The starting design is an antibody Fv modelled against HPr, the phosphocarrier protein of the bacterial phosphotransferase system. It sits across two helical stretches of the target and the loops beside them, with CDR-H3 in the middle and CDR-H2 and the light chain flanking it. Every structure and binding outcome here is computed, and none has been checked by experiment.

Target: MKQFTYTITDPVGIHARPAGVLAKQAKALDSTVTIAKADGKSAAATKLMALMGLGIKQGDTVTVTVEGGNEETNAAAMEKFFKDNL

Starting design: VH: EVQLVESGGGLVQPGGSLRLSCAASGFTFSNYDMNWVRQAPGKGLEWVGEIFTKVMGYTTHYAESVKGRFTISRDDSKNSLYLQMNSLKTEDTAVYYCARLDLGEIGGKVILGGLDPWGQGTTVTVSS VL: DIVMTQTPLSLSVTPGQPASISCKSSQSLLFGENEAYLNWVLQKPGQSPQRLIYEMSKRGSGVPDRFSGSGSGTDFTLKISRVEAEDVGVYYCMQDKKLITFGQGTKLEIK

The predicted pose of the binder on its target:
Amino acid sequence: MKQFTYTITDPVGIHARPAGVLAKQAKALDSTVTIAKADGKSAAATKLMALMGLGIKQGDTVTVTVEGGNEETNAAAMEKFFKDNL
Amino acid sequence: EVQLVESGGGLVQPGGSLRLSCAASGFTFSNYDMNWVRQAPGKGLEWVGEIFTKVMGYTTHYAESVKGRFTISRDDSKNSLYLQMNSLKTEDTAVYYCARLDLGEIGGKVILGGLDPWGQGTTVTVSS
Amino acid sequence: DIVMTQTPLSLSVTPGQPASISCKSSQSLLFGENEAYLNWVLQKPGQSPQRLIYEMSKRGSGVPDRFSGSGSGTDFTLKISRVEAEDVGVYYCMQDKKLITFGQGTKLEIK
């Protein structure tokens, strides 16, 4: 299991465009990717509507958990995605 | 069939107001971000603004050229998108299109399909 | 805002010949190996715009396979392998990474 935290900088948060790309990229990985809020609510990154339903806003810190497969490589790719898009 | 139909265009004086509507059919309107795009006579396409879904608080964004004068709203129960245009200027003269951001999950695949469909457009003329 | 710059702004092509339209973005639009926030839109004379290419290289429904898209982060190309009379119109590139912006358009005419 690999895990990182990220504080959202996008003015709107995790909205449809970044959520859609995140879901698409997560579906391509051999890892399970889970996004969790500080309050403990979570969603699989592959589930677009559940991910958007978390209501993650600018300034929120999320925990990203990457399990299975090429965890180290996939976690690095996910961290870069958040940095470049969120 | 997925379809968008704009209405409400017309002739208006500078400083006036006009409200455009866009009726959606053939898809679950409430699941999609919606956009307004305009085209001045003989010119290219210019994005006007967007409105997000209920899950994202119906958040709106606008092109700088219309910010503070135009307001986008939606009524998911009526499958309708609206553009309220205030303090109109002659440079707002254009054909106005509504367009769906075709972003969703179909058959387990996420699609980032850009703007599809587009409506047929409604013409706004702002004449001094 | 992400600025989209198209070249050429107009293009005259003999039927049956290839055509190529370039679009350059002010920031990278890639999100996958062969996928980007880059779209091509066609507006035929007297018609509303219609989707042509999405995700840089994927054809919209009903779009003939003579249309193809490619690119490399900030440089994108739409190719028509054999131009037909029905291909006349104005081609726009469009990004949807941030607030949507369009290129200036490329008018394609038959010679």

Binder residues carry H: or L: for the heavy or light chain, and residues without a prefix belong to the target. Numbering runs sequentially along each chain.

H:Leu103, H:Val110, H:Leu112, L:Phe31 and L:Tyr37 cover the target's helical face from Ala16 to Lys27. Three positive side chains on that face form salt bridges: Arg17 with H:Glu50, Lys24 with L:Glu35 and L:Glu55, and Lys27 with H:Glu105. H:Phe52 and H:Met56 lie against the loop holding Val12 and His15, while H:Asn31 and H:Val55 reach Met49 and Met52 on the other helix.

The first candidate swaps H: aspartate 33 to methionine. With this applied, binding to the target is presumably reduced. The aspartate, in CDR-H1, only grazes Ala16, and the methionine variant cannot be placed reliably on the target. A longer, uncharged side chain may fit poorly here, but the contacts do not settle the cause.

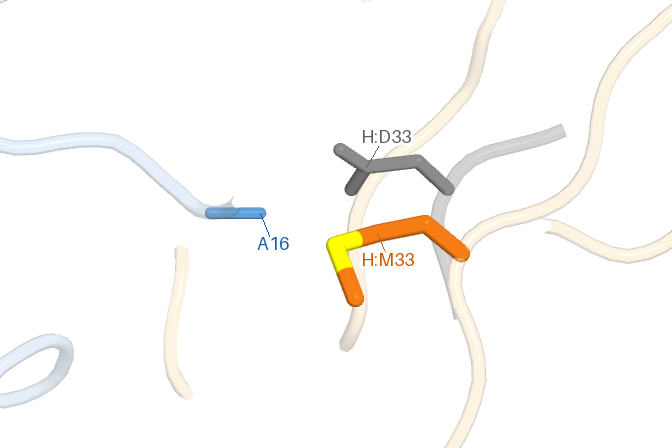
H: aspartate 33 to methionine beside target Ala16, with the old side chain in gray, the new one in orange and the target in blue. In every panel, a dashed line is a polar contact in that particular model; some don't hold up in repeat predictions, and the text doesn't count them.

H: glycine 108 to aspartate: no change in predicted binding. This CDR-H3 residue hydrogen bonds to Lys27 through its backbone both before and after the swap. The added carboxylate forms no salt bridge with the lysine, and elsewhere H:Met56 loses touch with Ile14. The start remains the working design.

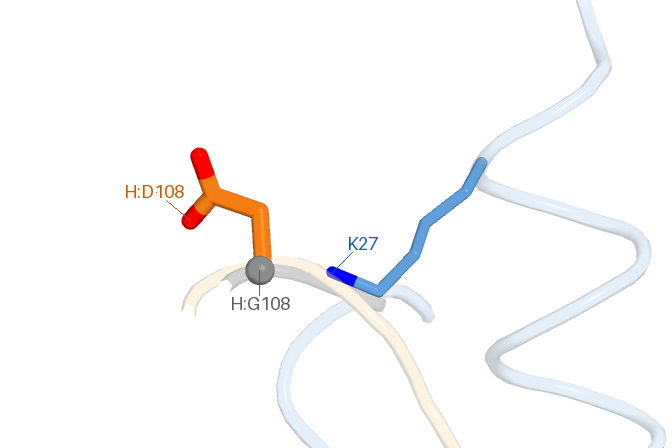
H: glycine 108 to aspartate, shown with target Lys27.

When it comes to H: valine 55 to isoleucine, modelled binding stays where it was. The valine, in CDR-H2, rests against Met52. Isoleucine keeps that contact and, being one carbon larger, also reaches Gly53. The extra surface seems to count for little, and the swap is set aside.

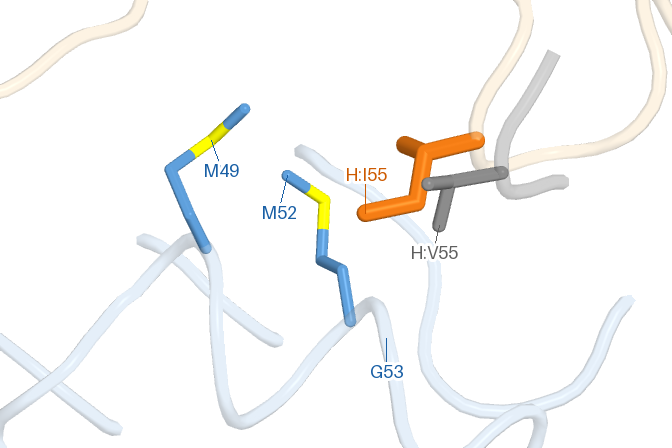
H: valine 55 to isoleucine, with target Met49, Met52 and Gly53.

Swapping H: glycine 108 to arginine is expected to leave binding intact. The backbone hydrogen bond to Lys27 gives way to a glancing contact, while H:Leu101 settles against Arg17. Neither a negative nor a positive side chain shifts the outcome, which suggests that charge matters little at this position. The working design keeps glycine.

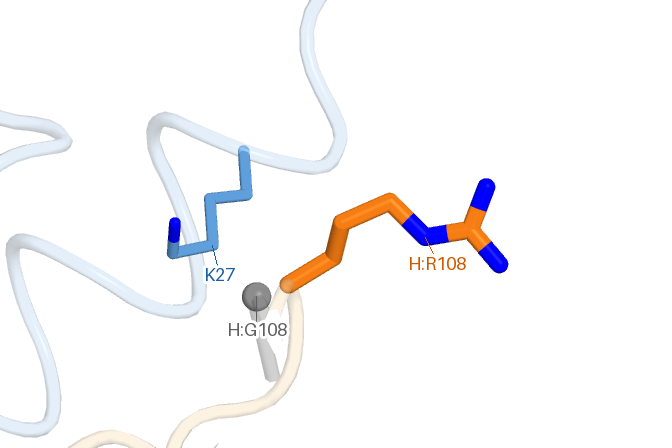
H: glycine 108 to arginine, next to target Lys27.

Following the swap of H: leucine 101 to tyrosine, the Fv is predicted to bind as strongly as before. Leucine at this CDR-H3 position hardly reaches Arg17, whereas the tyrosine ring lies against it. Arg17 also gains a contact with H:Leu112 and a hydrogen bond to the backbone of L:Lys98, but loses H:Leu103. The changes look like a rearrangement with no net benefit, and the swap is not kept.

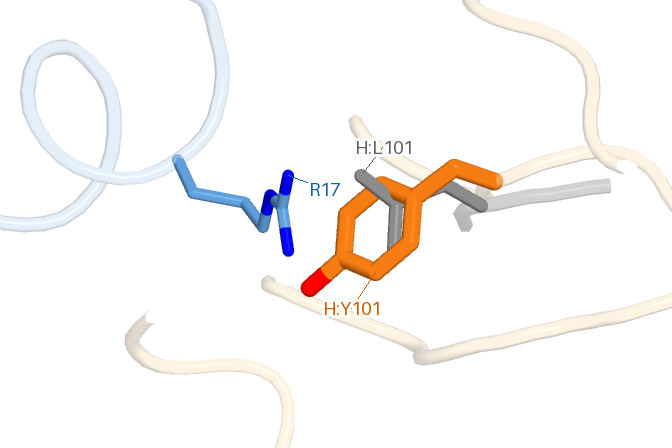
H: leucine 101 to tyrosine, shown with target Arg17.

With H: glutamate 105 to leucine applied, predicted binding is greatly reduced. The glutamate ties CDR-H3 to Lys27 through a salt bridge, and the leucine variant has no dependable bound arrangement. A leucine side chain can neither pair with a charge nor hydrogen bond, so the loss of a polar anchor is the likely cause. Glutamate stays.

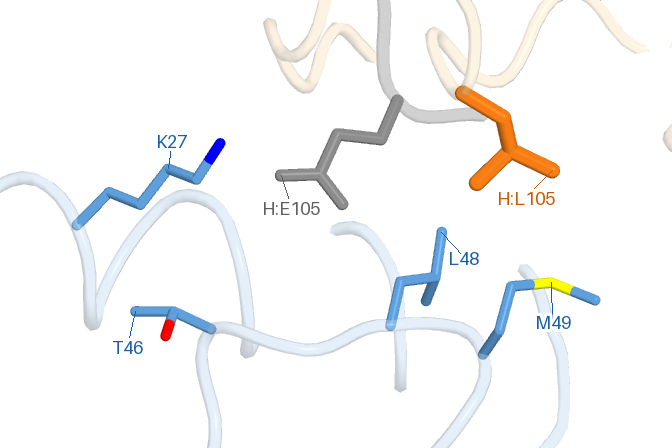
H: glutamate 105 to leucine, among target Lys27, Thr46, Leu48 and Met49.

H: glycine 108 to serine: no change in computed binding. Serine makes the same backbone hydrogen bond to Lys27, and its hydroxyl finds no new partner on the target. Along with aspartate and arginine, this points to a tolerant position where the side chain contributes little. The working design is unchanged.

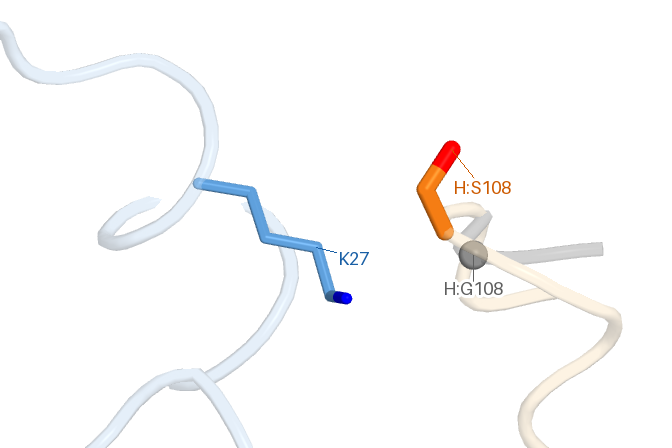
H: glycine 108 to serine, beside target Lys27.

As for H: asparagine 31 to isoleucine, predicted binding holds level. The asparagine, in CDR-H1, leans on Met49, but isoleucine makes no lasting contact with the target. Meanwhile H:Leu101 comes up against Arg17. Either the Met49 contact is minor or the new one offsets its loss, and the swap is not carried forward.

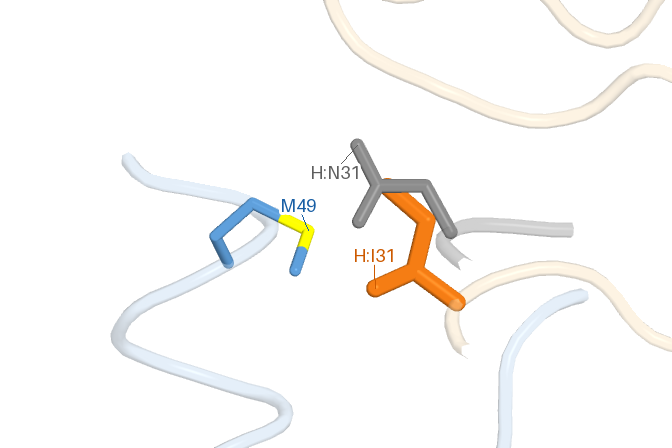
H: asparagine 31 to isoleucine, shown with target Met49.

Swapping H: phenylalanine 52 to aspartate is expected to lower binding sharply. The phenylalanine ring, in CDR-H2, covers Val12 and His15, and with aspartate the complex no longer takes a trustworthy shape. A short, charged side chain probably cannot replace that broad nonpolar surface, and it is costly to remove from water. The ring is retained.

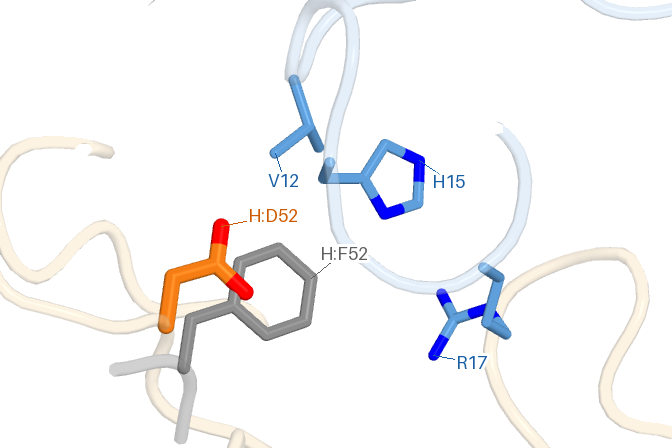
H: phenylalanine 52 to aspartate, with target Val12, His15 and Arg17.

Following the swap of H: leucine 103 to isoleucine, the Fv is predicted to bind much more strongly. Both isomers sit against Ala16 and Arg17, so the local contacts alone do not explain the size of the effect. Elsewhere, H:Val110 gains Leu48 and H:Val55 lets go of Met52. Isoleucine branches closer to the backbone, which may seat CDR-H3 more snugly on the target. This candidate becomes the working design.

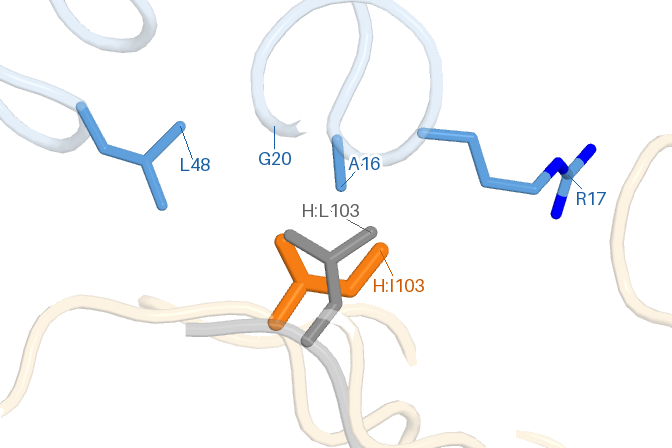
H: leucine 103 to isoleucine, among target Ala16, Arg17, Gly20 and Leu48.

With H: glycine 57 to serine applied, binding to the target is presumably enhanced. The glycine, in CDR-H2, only brushes the target's Lys57, whereas serine hydrogen bonds to it. A small hydroxyl-bearing side chain suits a polar partner on a loop, and the added bond plausibly accounts for the gain. H:Ser57 joins H:Ile103 in the working design.

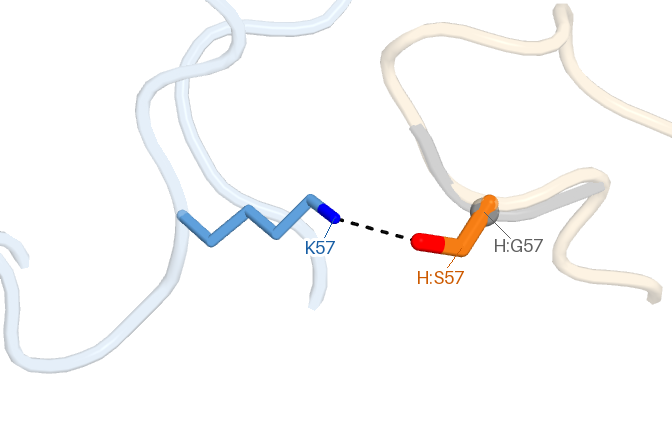
H: glycine 57 to serine, next to target Lys57.

H: phenylalanine 52 to glutamine: a worse predicted binder. Where the ring presses on Val12 and His15, glutamine scarcely meets either. Since a neutral replacement falls short as well as a charged one, the loss of ring packing appears to matter in its own right. The working design keeps phenylalanine.

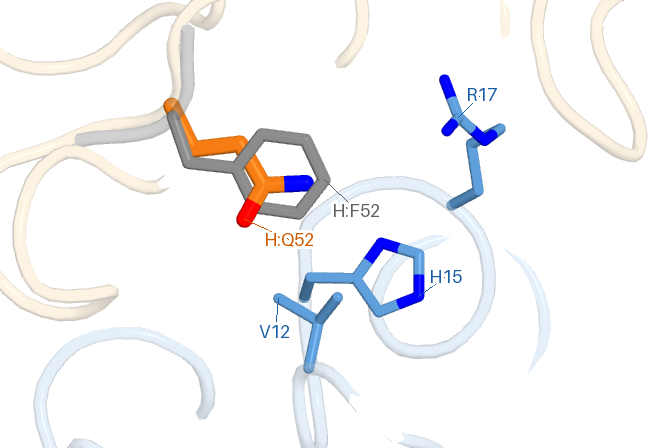
H: phenylalanine 52 to glutamine, with target Val12, His15 and Arg17.

When it comes to L: tyrosine 37 to tryptophan, modelled binding gets better. In the working design this CDR-L1 tyrosine touches only Val21, its starting hydrogen bond to Asn85 being already absent. Tryptophan holds Val21 and extends to Arg17. The larger ring offers a flat face well suited to an arginine side chain, and spanning both residues probably explains the improvement. The swap is kept.

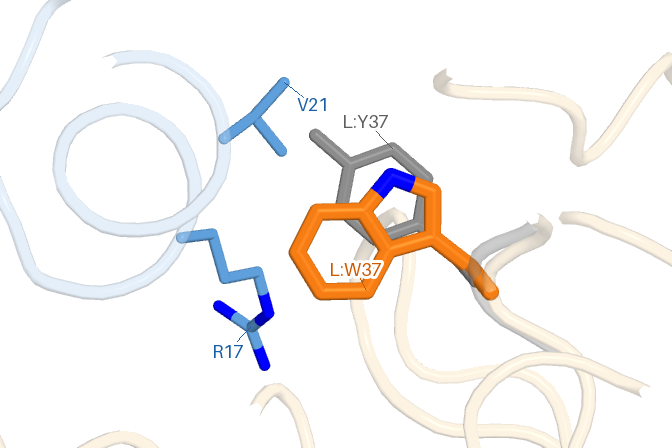
L: tyrosine 37 to tryptophan, beside target Arg17 and Val21.

Swapping H: glutamate 105 to isoleucine is expected to lower binding by a large margin. In the current working design, the glutamate lies against Leu48 and hydrogen bonds to its backbone, in place of the earlier salt bridge to Lys27. Isoleucine preserves the packing but loses the bond, and the backbone hydrogen bond from L:Asp96 to Arg17 also disappears. As with leucine, a nonpolar side chain seems unable to stand in for the carboxylate, so glutamate remains.

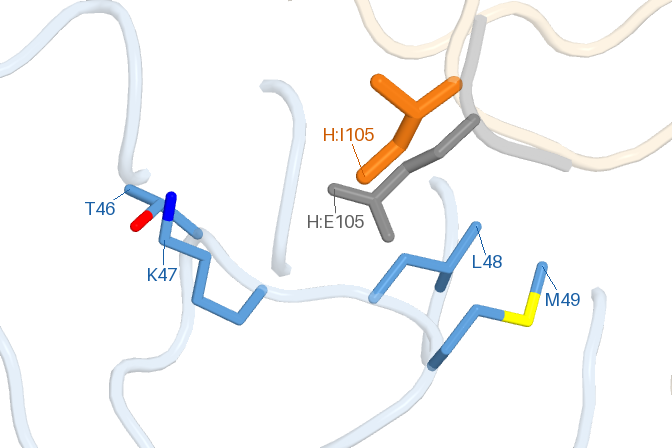
H: glutamate 105 to isoleucine, among target Thr46, Lys47, Leu48 and Met49.

Following the swap of H: valine 110 to glutamine, the Fv is predicted to bind more weakly. This CDR-H3 valine nestles among Gly20, Ala23, Lys24, Lys27 and Leu48, with a backbone hydrogen bond to Lys24. Glutamine keeps that bond and adds one to the backbone of Thr46, but gives up Gly20 and Lys27. The new bond apparently does not repay the loss of a compact nonpolar fit, and the swap is dropped.

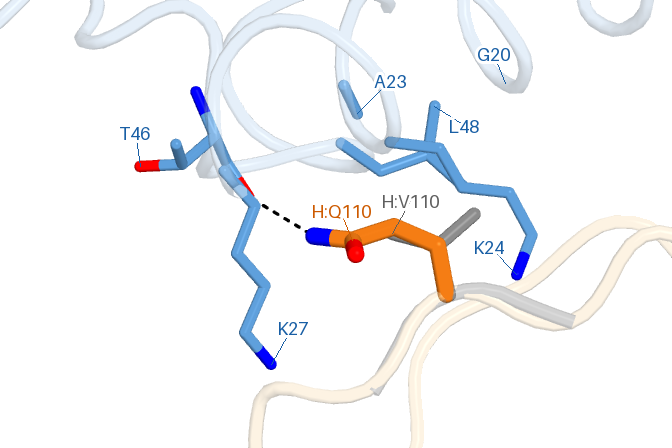
H: valine 110 to glutamine, with target Gly20, Ala23, Lys24, Lys27, Thr46 and Leu48.

The best design of the series carries three swaps: H: leucine 103 to isoleucine, H: glycine 57 to serine and L: tyrosine 37 to tryptophan. Its predicted binding is far better than that of the start, and its interface is modelled with confidence.

Final design: VH: EVQLVESGGGLVQPGGSLRLSCAASGFTFSNYDMNWVRQAPGKGLEWVGEIFTKVMSYTTHYAESVKGRFTISRDDSKNSLYLQMNSLKTEDTAVYYCARLDIGEIGGKVILGGLDPWGQGTTVTVSS VL: DIVMTQTPLSLSVTPGQPASISCKSSQSLLFGENEAWLNWVLQKPGQSPQRLIYEMSKRGSGVPDRFSGSGSGTDFTLKISRVEAEDVGVYYCMQDKKLITFGQGTKLEIK

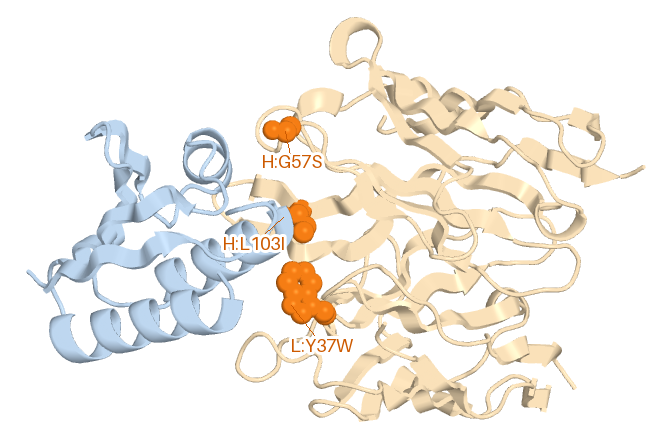
The whole final complex, with the target in pale blue, the binder in pale orange and the side chains that differ from the start as orange spheres.

Against HPr, the predictions favor close nonpolar packing along the helix from Ala16 to Lys27. That means compact, beta-branched side chains at H:Ile103 and H:Val110, and a large ring at L:Trp37 across Arg17 and Val21. They also favor the ring of H:Phe52 over Val12 and His15. Polar groups belong where they have a definite partner, as H:Ser57 does in target Lys57 and H:Glu105 does in Lys27 or the backbone of Leu48. The salt bridges from H:Glu50 to Arg17 and from L:Glu35 and L:Glu55 to Lys24 appear in both the starting and final designs, though no candidate tests them.

The predictions disfavor nonpolar replacements for H:Glu105, polar or charged ones for H:Phe52, glutamine in place of H:Val110 and methionine in place of H:Asp33. The swaps tried at H:Asn31, H:Val55, H:Leu101 and H:Gly108 make little difference even when they add a contact, so an extra contact alone is no reason to expect tighter binding.